Reworking an antibody against a STAS domain, one round at a time

The antibody in this tutorial covers a compact patch on a STAS domain-containing protein from Oceanospirillales, where the end of one helix, the loop and strand after it, and a second helix with its own loop lie side by side. The patch is mixed: an acid and a lysine, some polar side chains, a few greasy ones, and glycines that leave backbone exposed. Every structure here is a computed model, and "better" or "worse" reflects how favorably a structure prediction model judged each variant's interface; nothing was measured.

Target sequence: MNTVEVTAPGKIALKGAVDVDTAAELEVAGMALIDSQVSPLWEVDLSAVTRADSAALALLLSWMRDAGNKQIGLTFTGFPDELMALAGVCGVDSLLPMA
Starting antibody, heavy then light: VH: QVQLVQSGAEVKKPGSSVKVSCKASGYTFTDYYMHWVRQAPGQGLEWIGYIDPKNGKTEYNQKFKDKATITADESTNTAYMELSSLRSEDTAVYYCAREALDDSYWGQGTLVTVSS VL: DIQMTQSPSTLSASVGDRVTITCSASSSISLLHWYQQKPGKAPKLLIYTISNLASGVPARFSGSGSGTEFTLTISSLQPDDFATYYCHQSHSNPRTFGQGTKVEVK

Predicted complex (target, then binder):
Amino acid sequence: MNTVEVTAPGKIALKGAVDVDTAAELEVAGMALIDSQVSPLWEVDLSAVTRADSAALALLLSWMRDAGNKQIGLTFTGFPDELMALAGVCGVDSLLPMA
Amino acid sequence: QVQLVQSGAEVKKPGSSVKVSCKASGYTFTDYYMHWVRQAPGQGLEWIGYIDPKNGKTEYNQKFKDKATITADESTNTAYMELSSLRSEDTAVYYCAREALDDSYWGQGTLVTVSS
Amino acid sequence: DIQMTQSPSTLSASVGDRVTITCSASSSISLLHWYQQKPGKAPKLLIYTISNLASGVPARFSGSGSGTEFTLTISSLQPDDFATYYCHQSHSNPRTFGQGTKVEVK
């Protein structure tokens, strides 16, 4: 099971498998949640992500771009080791603000 | 080359209204909020509010919620701000601005003068 | 509402001086920006998110701070730097600006 949901004001959690089969729907749902509340700063909790591949990175970077265009700041917590390693290999780890 | 071009200066009487336009070019209009900011003569900057042109959702500074109405027209890439029940203290330069996290583009400003 | 208070309100300086402007927020923020404005012109973004230089801004400008206290520094003032400077927070709505700091010729 995979979901994205608001867990507190200005906080969303991404849960479950984030891969090529799920990322597009999760990206749209996550931005809709961010747009649904008046908070220019959001924390994105990744601690419940059970599987992630390069589509997960693309999702996070797409959220960064879309939110950034609206002057909405994102920070990431609970970054899975596998995803962190992939971000490092792809040279994009410095683009992802982590708390 | 992002460009925001605002309508020309207005001289208005107390009690009337004015609608300022801001035509955007050089970017995808619906991907960014459009903000409105005012600056009274010799004074600092005050944020009025913004609109999301994709869906028409607005946020206002509470100070201006009964004064300003922000709209957008996707078909012409134009944002509008209407000021109602004008008073002399509404005299200011009004700016539209496209604010992203790492860049900022402003219109040239529209002077609205309210005098009897 | 988050109030932004700048200090000083006016600063007299000479070309070559190191200029420091401070901005105090009424509560902790993380999205703090600096703008430059010259008479008759719209504001121009200098620094975004505390310390990041906006595109095309000279390296003599820098920003720092955290929590409620932030600074803009001009390491060696140039003739083009005489202007009014504003801090601005986009951390919460309503978005707010400091009252401005005018940097003028000594």

Residues are counted sequentially along each chain, not by an antibody numbering scheme. On the target, the patch runs through D35, S36, Q37, V38, P40 and L41, then G68, N69, K70, Q71, I72 and G73. The heavy chain covers D35 to V38 and G68 to Q71, while the light chain sits over L41 and Q71. Each round tested swaps on the best design so far, called the reference.

The first round combined heavy D52F and heavy E99M. D52, in CDR-H2, formed a salt bridge with target K70 but also sat near target D35, a like charge. E99, in CDR-H3, made only marginal contact with N69, K70 and Q71. The pair was predicted to bind better and became the reference. F52 now lay against both D35 and K70, while M99 remained marginal. Light H88 and N93 also gained hydrogen bonds, to Q71 and to the backbone of V38. Perhaps an uncharged aromatic ring could use both neighbors without repelling D35.

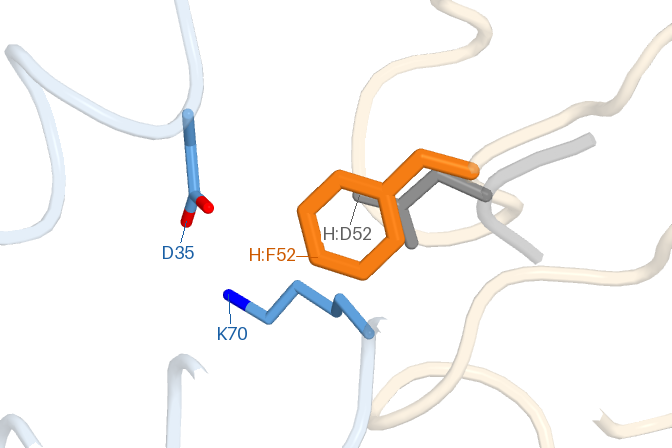
Heavy D52F beside target D35 and K70, with the old side chain in gray, the new one in orange and the target in blue. These views use one predicted model apiece and draw its polar contacts as dashes; the discussion ignores those that don't recur across predictions.

Next came heavy L101F with light L31Q. L101, in CDR-H3, paired backbone to backbone with target G68 and packed on G68 and Q71. L31, in CDR-L1, lightly touched P40, L41 and G73. The modelled interface improved again, and both swaps were kept. F101 held the backbone pairing and extended its packing to I72 and G73. Q31 packed on L41 and hydrogen-bonded to the backbone of Q71 and G73, although H88 lost its bond to Q71. The likely gain was broader packing plus a polar partner for exposed backbone, but the two swaps were not separated.

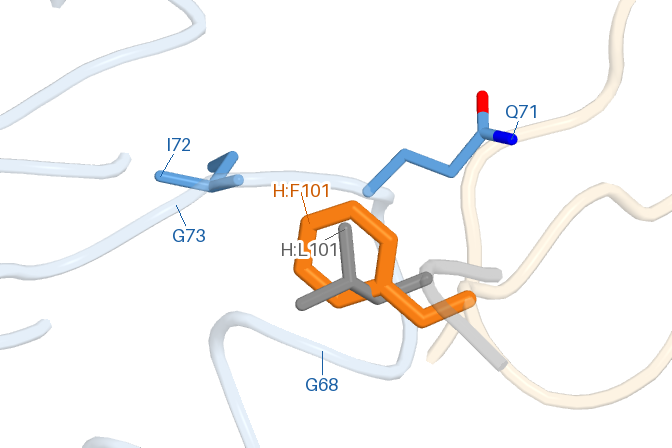
Heavy L101F beside target G68, Q71, I72 and G73.

The third round joined heavy F52R, heavy E59Y and light S90N. In the reference, F52 packed on D35 and K70, E59 (CDR-H2) on V38, and S90 (CDR-L3) on Q71. Predicted affinity decreased sharply, so the reference stayed. R52 packed on D35 and hydrogen-bonded to its backbone, but no longer packed on K70. Y59 still met V38, and N90 gained a bond to the backbone of Q71. Meanwhile heavy N55 and K57 lost their bonds to the backbone of D35. New hydrogen bonds evidently did not compensate; a positive charge near K70 may have been part of the cost.

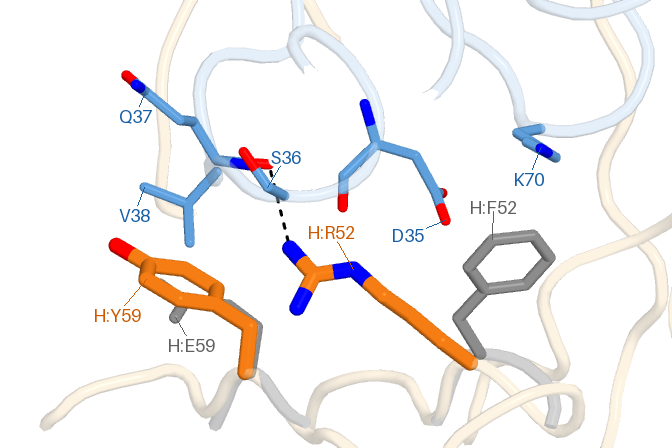
Heavy F52R and E59Y beside target D35, S36, Q37, V38 and K70.

Three light-chain swaps followed: S30Q, N93D and R95Y. S30 touched L41 only marginally, N93 hydrogen-bonded to the backbone of V38, and R95 hydrogen-bonded to Q71. The predicted effect was strongly negative, and none was kept. The model could not place this variant with confidence, so it offers no new contacts to interpret and no way to divide the blame.

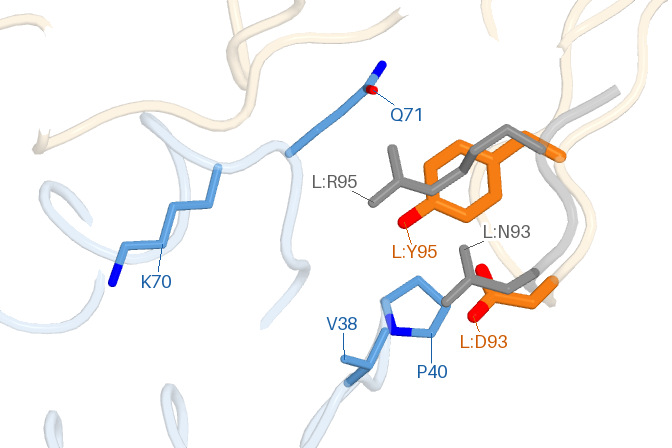
Light R95Y and N93D beside target V38, P40, K70 and Q71.

Another light-chain trio, all in CDR-L3, was S92T, N93S and P94Q. S92 lay at the margin of P40, N93 still held the backbone of V38, and P94 had no steady contact with the target. This version was predicted to bind better and replaced the reference. S93 now packed on V38 without the hydrogen bond, T92 stayed marginal and Q94 touched nothing steadily. Heavy M99 lost its packing on Q71, and light R95 its hydrogen bond there. These contacts do not explain the improvement.

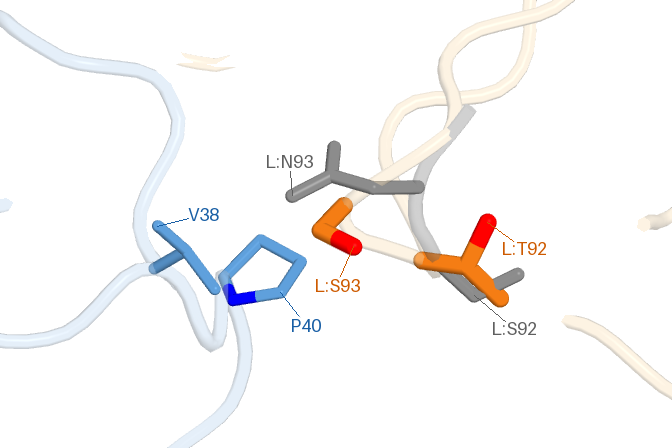
Light N93S and S92T beside target V38 and P40.

The sixth round put heavy D31Y, heavy F101L and light R95S together. D31, in CDR-H1, sat at the edge of N69 and K70; F101 packed across G68, Q71, I72 and G73; R95 now only grazed P40, K70 and Q71. The modelled interface deteriorated badly, and the reference was unchanged. No reliable arrangement emerged. Leucine had been the starting residue at 101, so giving up the broader aromatic side chain may have contributed, but the other two swaps could equally matter.

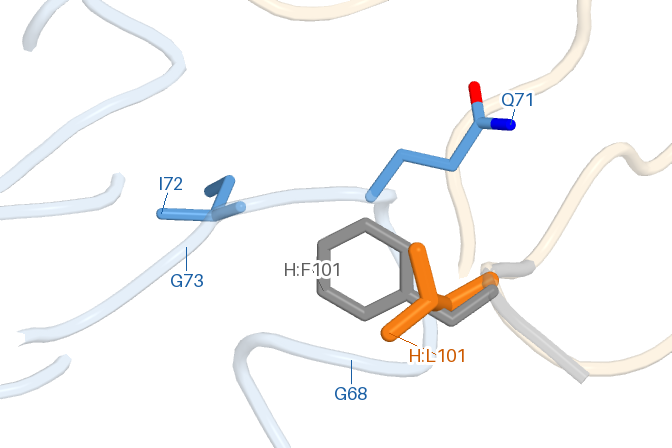
Heavy F101L, laid onto the earlier design's pose, beside target G68, Q71, I72 and G73.

Position 101 was tested again with heavy F101E, alongside light T92D and light R95S. F101 supplied the packing just described, while T92 and R95 were both peripheral. The result was predicted to bind far worse, and the swaps were dropped. Again the model had no trustworthy placement to show. A charged side chain is a poor substitute for an aromatic one beside I72, which is a plausible part of the problem, though not an isolated one.

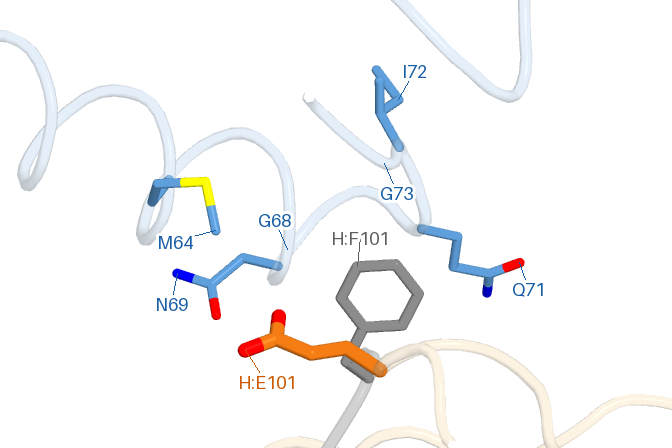
Heavy F101E beside target M64, G68, N69, Q71, I72 and G73.

Round eight paired heavy Y32L with light S90T. Y32, in CDR-H1, packed on N69, and S90 packed on Q71. Predicted affinity decreased, though not drastically, and the reference stood. L32 still packed on N69, whereas T90 only skimmed P40 and Q71. Heavy M99 gained packing on Q71, but light Q31 lost its hydrogen bond to that residue's backbone. That lost bond is one likely contributor.

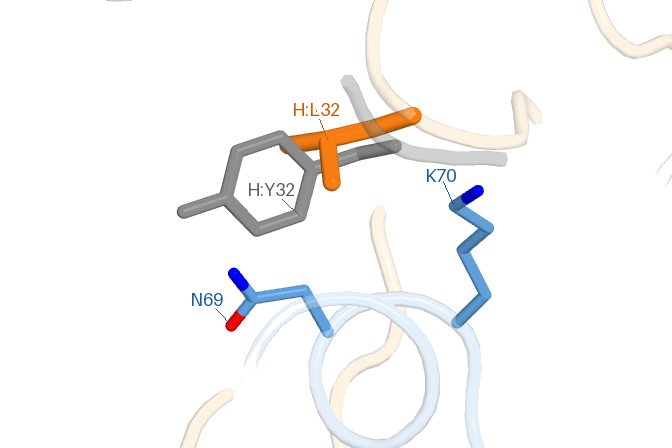
Heavy Y32L beside target N69 and K70.

Heavy Y33Q and light H91L came next. Y33, in CDR-H1, packed on K70; H91, in CDR-L3, packed on L41. The predicted effect was large and negative, so neither swap went forward. With no dependable pose, the contacts cannot assign a cause. Glutamine does lack the aromatic ring that tyrosine laid against K70, which may have hurt.

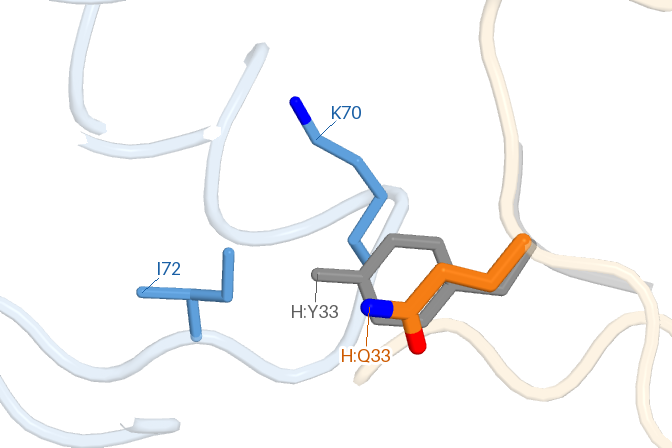
Heavy Y33Q, laid onto the earlier design's pose, beside target K70 and I72.

In the tenth round, heavy D31S was joined to heavy F52M. D31 was marginal to N69 and K70, and F52 bridged D35 and K70. This variant was predicted to bind far worse, leaving the reference in place. S31 touched the same neighbors as lightly as D31 had. M52 kept K70 but lost its packing on D35, so a slimmer, non-aromatic side chain perhaps could not serve both sides.

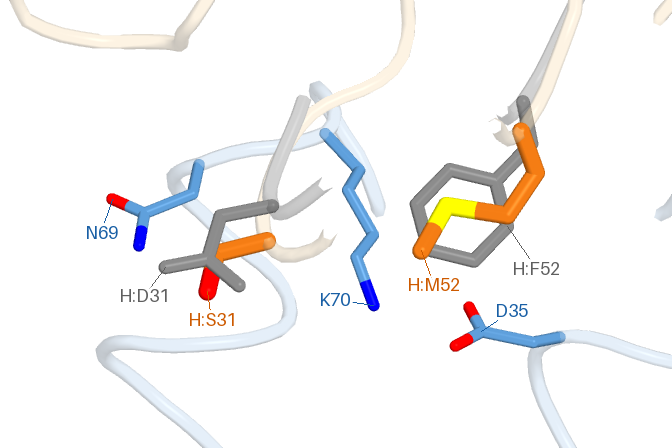
Heavy F52M and D31S beside target D35, N69 and K70.

Heavy F52L was then tried with heavy Y50S. Y50, in CDR-H2, brushed V38, while F52 had the same two partners as before. The modelled interface deteriorated, by a moderate margin, and the swaps were set aside. L52 still packed on D35 and K70, but S50 reached nothing steadily. New hydrogen bonds to Q71 appeared from the backbone of heavy A100 and from light R95, yet light S90 lost its packing there. Heavy K54 also came close to K70, and that like-charge pairing may have offset the gains.

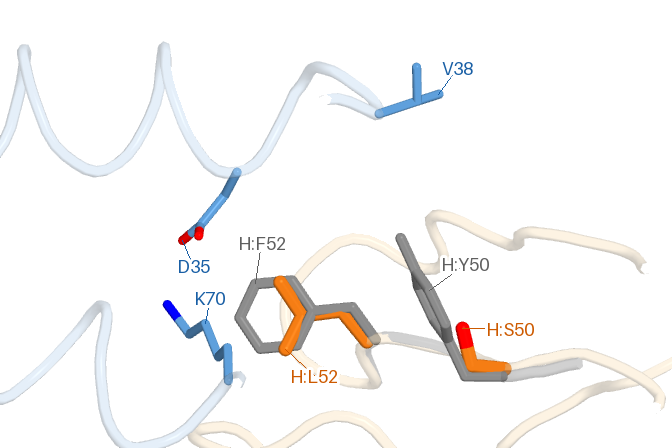
Heavy F52L and Y50S beside target D35, V38 and K70.

Round twelve introduced two aspartates, heavy E59D and light S90D. E59 packed on V38, and S90 packed on Q71. Predicted affinity fell steeply, and the reference was retained. The complex was not modelled with confidence. Aspartate keeps the charge of E59 but is shorter, whereas at 90 it adds a charge; the pair cannot show which change mattered.

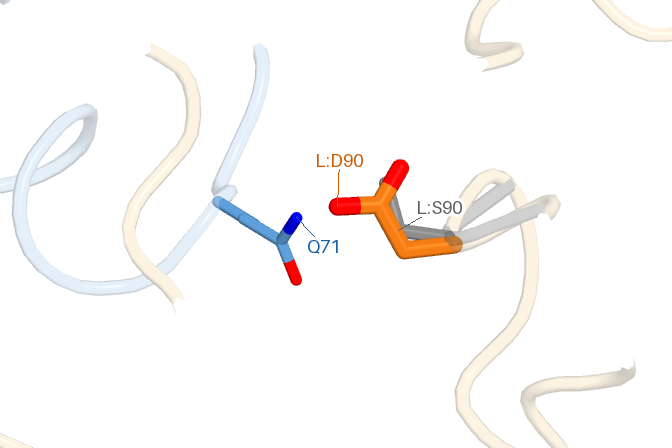
Light S90D, laid onto the earlier design's pose, beside target Q71.

The next combination was heavy Y32M, light S30D and light T92G. Y32 packed on N69, while S30 and T92 were peripheral to L41 and P40. It was predicted to bind much worse and was not carried forward. The model settled on no convincing pose. Losing the aromatic ring at 32 is one possible factor, but three simultaneous swaps leave the cause open.

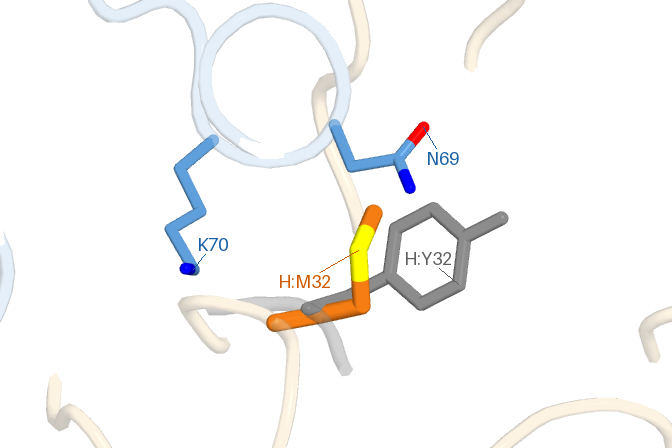
Heavy Y32M beside target N69 and K70.

Heavy F101I, light Q31L and light S93T were tested together. F101 packed broadly from G68 to G73, Q31 packed on L41 and bonded to the backbone of Q71 and G73, and S93 packed on V38. The predicted effect was negative, so the reference held. I101 kept its backbone pairing but packed only on G68. L31 kept only L41, and T93 became marginal. H88 and R95 each gained a hydrogen bond to Q71, which apparently did not repay the lost packing and backbone bonds.

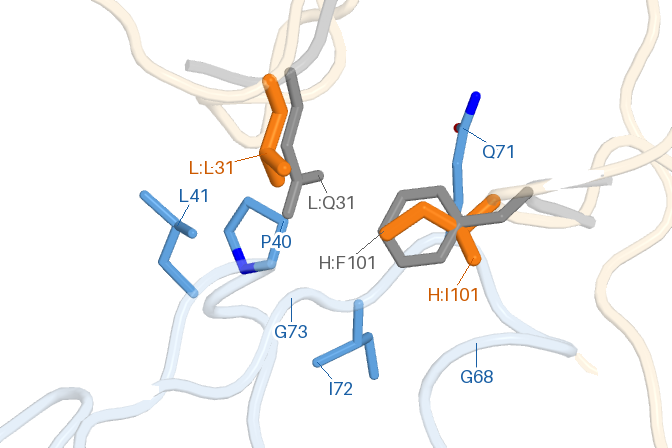
Heavy F101I and light Q31L beside target P40, L41, G68, Q71, I72 and G73.

Round fifteen shortened two side chains, with heavy F101S and light R95A. F101 was a broad packing residue, and R95 a peripheral one. The modelled interface deteriorated greatly, and both swaps were discarded. There was no confident arrangement to inspect. Serine is too small to replace the packing of phenylalanine, a reasonable but unisolated explanation.

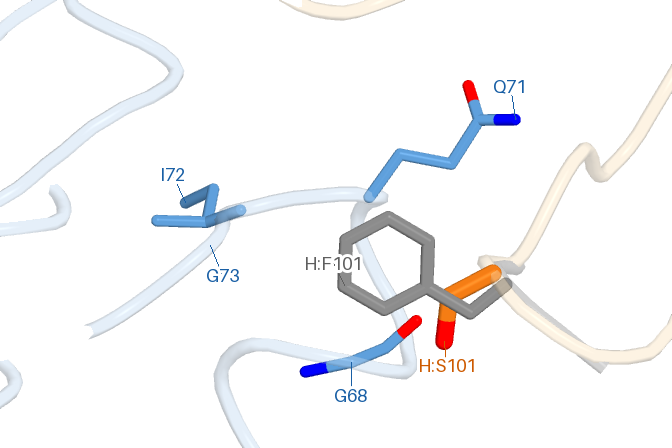
Heavy F101S, laid onto the earlier design's pose, beside target G68, Q71, I72 and G73.

Heavy F52K and light S90Q followed. F52 packed on D35 and K70, S90 on Q71. Binding was predicted to be far worse, and the reference did not change. The model again gave no placement worth reading in detail. A lysine at 52 would bring a second positive charge toward K70, a likely liability, although S90Q may also have contributed.

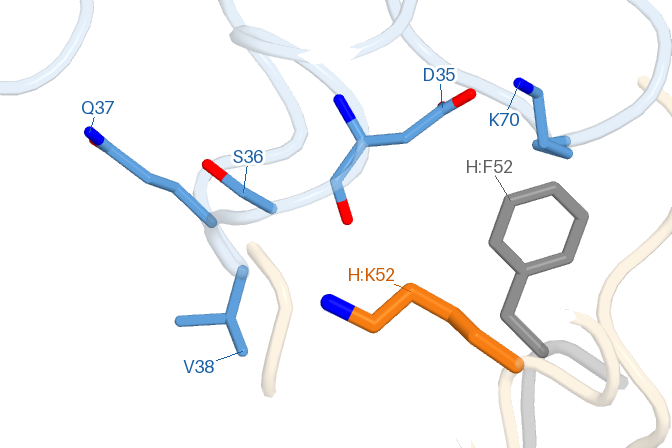
Heavy F52K, laid onto the earlier design's pose, beside target D35, S36, Q37, V38 and K70.

Heavy Y33L was next combined with light H91F. Y33 packed on K70 and H91 on L41. Predicted affinity decreased by a large margin, and the reference remained. Yet L33 still packed on K70 and F91 on L41; the listed loss was light S93's packing on V38. Those contacts hardly account for so large a drop.

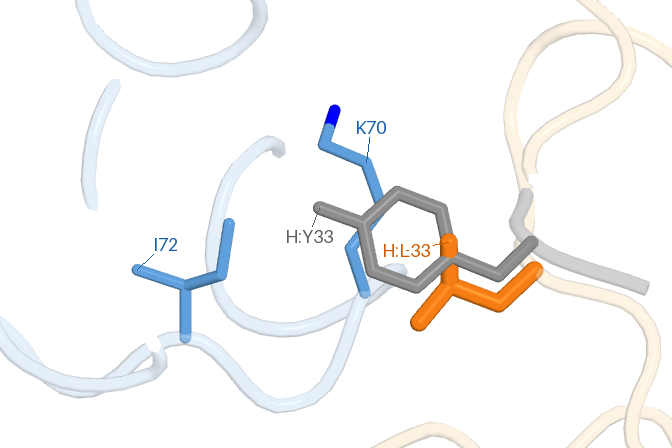
Heavy Y33L beside target K70 and I72.

Round eighteen brought heavy M99A, light Q31L and light S90T. M99 was marginal to N69, K70 and Q71, Q31 held L41 and the backbone of Q71 and G73, and S90 packed on Q71. The trio was predicted to bind worse, and the reference stayed. A99 was as marginal as M99, L31 kept only L41, and T90 merely grazed P40 and Q71. Leucine's side chain cannot hydrogen-bond, so the lost backbone bonds are a probable contributor.

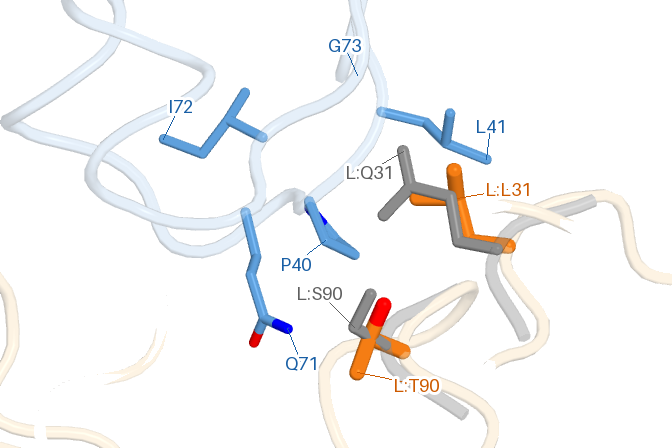
Light Q31L and S90T beside target P40, L41, Q71, I72 and G73.

The best design overall was therefore the reference set in round five, carrying heavy D52F, E99M and L101F with light L31Q, S92T, N93S and P94Q. It was predicted to bind far better than the starting antibody.

Best design, heavy then light: VH: QVQLVQSGAEVKKPGSSVKVSCKASGYTFTDYYMHWVRQAPGQGLEWIGYIFPKNGKTEYNQKFKDKATITADESTNTAYMELSSLRSEDTAVYYCARMAFDDSYWGQGTLVTVSS VL: DIQMTQSPSTLSASVGDRVTITCSASSSISQLHWYQQKPGKAPKLLIYTISNLASGVPARFSGSGSGTEFTLTISSLQPDDFATYYCHQSHTSQRTFGQGTKVEVK

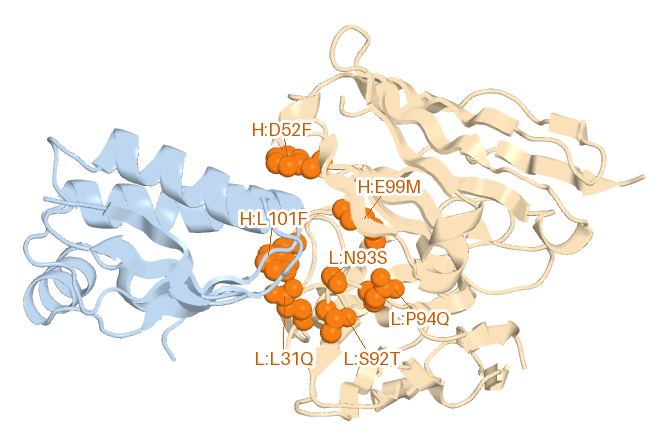
The whole complex, with the target in pale blue, the binder in pale orange and the side chains that differ from the start as orange spheres.

What does this target want from a binder? The predictions favor a broad aromatic side chain at heavy 101, packed over G68, Q71, I72 and G73 while its backbone pairs with G68. Leucine, isoleucine, serine and glutamate there all appeared in variants that fared worse than the phenylalanine reference, though always with other swaps.

Heavy 52 seems to want an uncharged aromatic ring between D35 and K70. Arginine, lysine, methionine and leucine all accompanied losses, so neither positive charge nor greasiness alone appears sufficient. Around it, N55 bonds to the backbone of D35, K57 packs on Q37 and E59 on V38. Tyrosines at heavy 32 and 33, against N69 and K70, are best kept on present evidence, since no replacement tried came with an improvement.

On the light chain, position 31 favors a side chain that can both pack on L41 and hydrogen-bond to the exposed backbone of Q71 and G73. Glutamine did this, while both returns to leucine came in worse variants. A small serine at 90 suits Q71, and histidine at 91 suits L41; every alternative tried accompanied a loss. Serine at 93 sits well against V38, but why its round succeeded remains unclear. Light R95 looks peripheral, yet all the variants that replaced it fared far worse, so it merits caution.

The predictions therefore advise against adding positive charge beside K70, shrinking the aromatic residue at heavy 101, or giving up light Q31's backbone bonds for grease. Because most swaps were tested in groups, these are preferences to test one at a time, and then at the bench.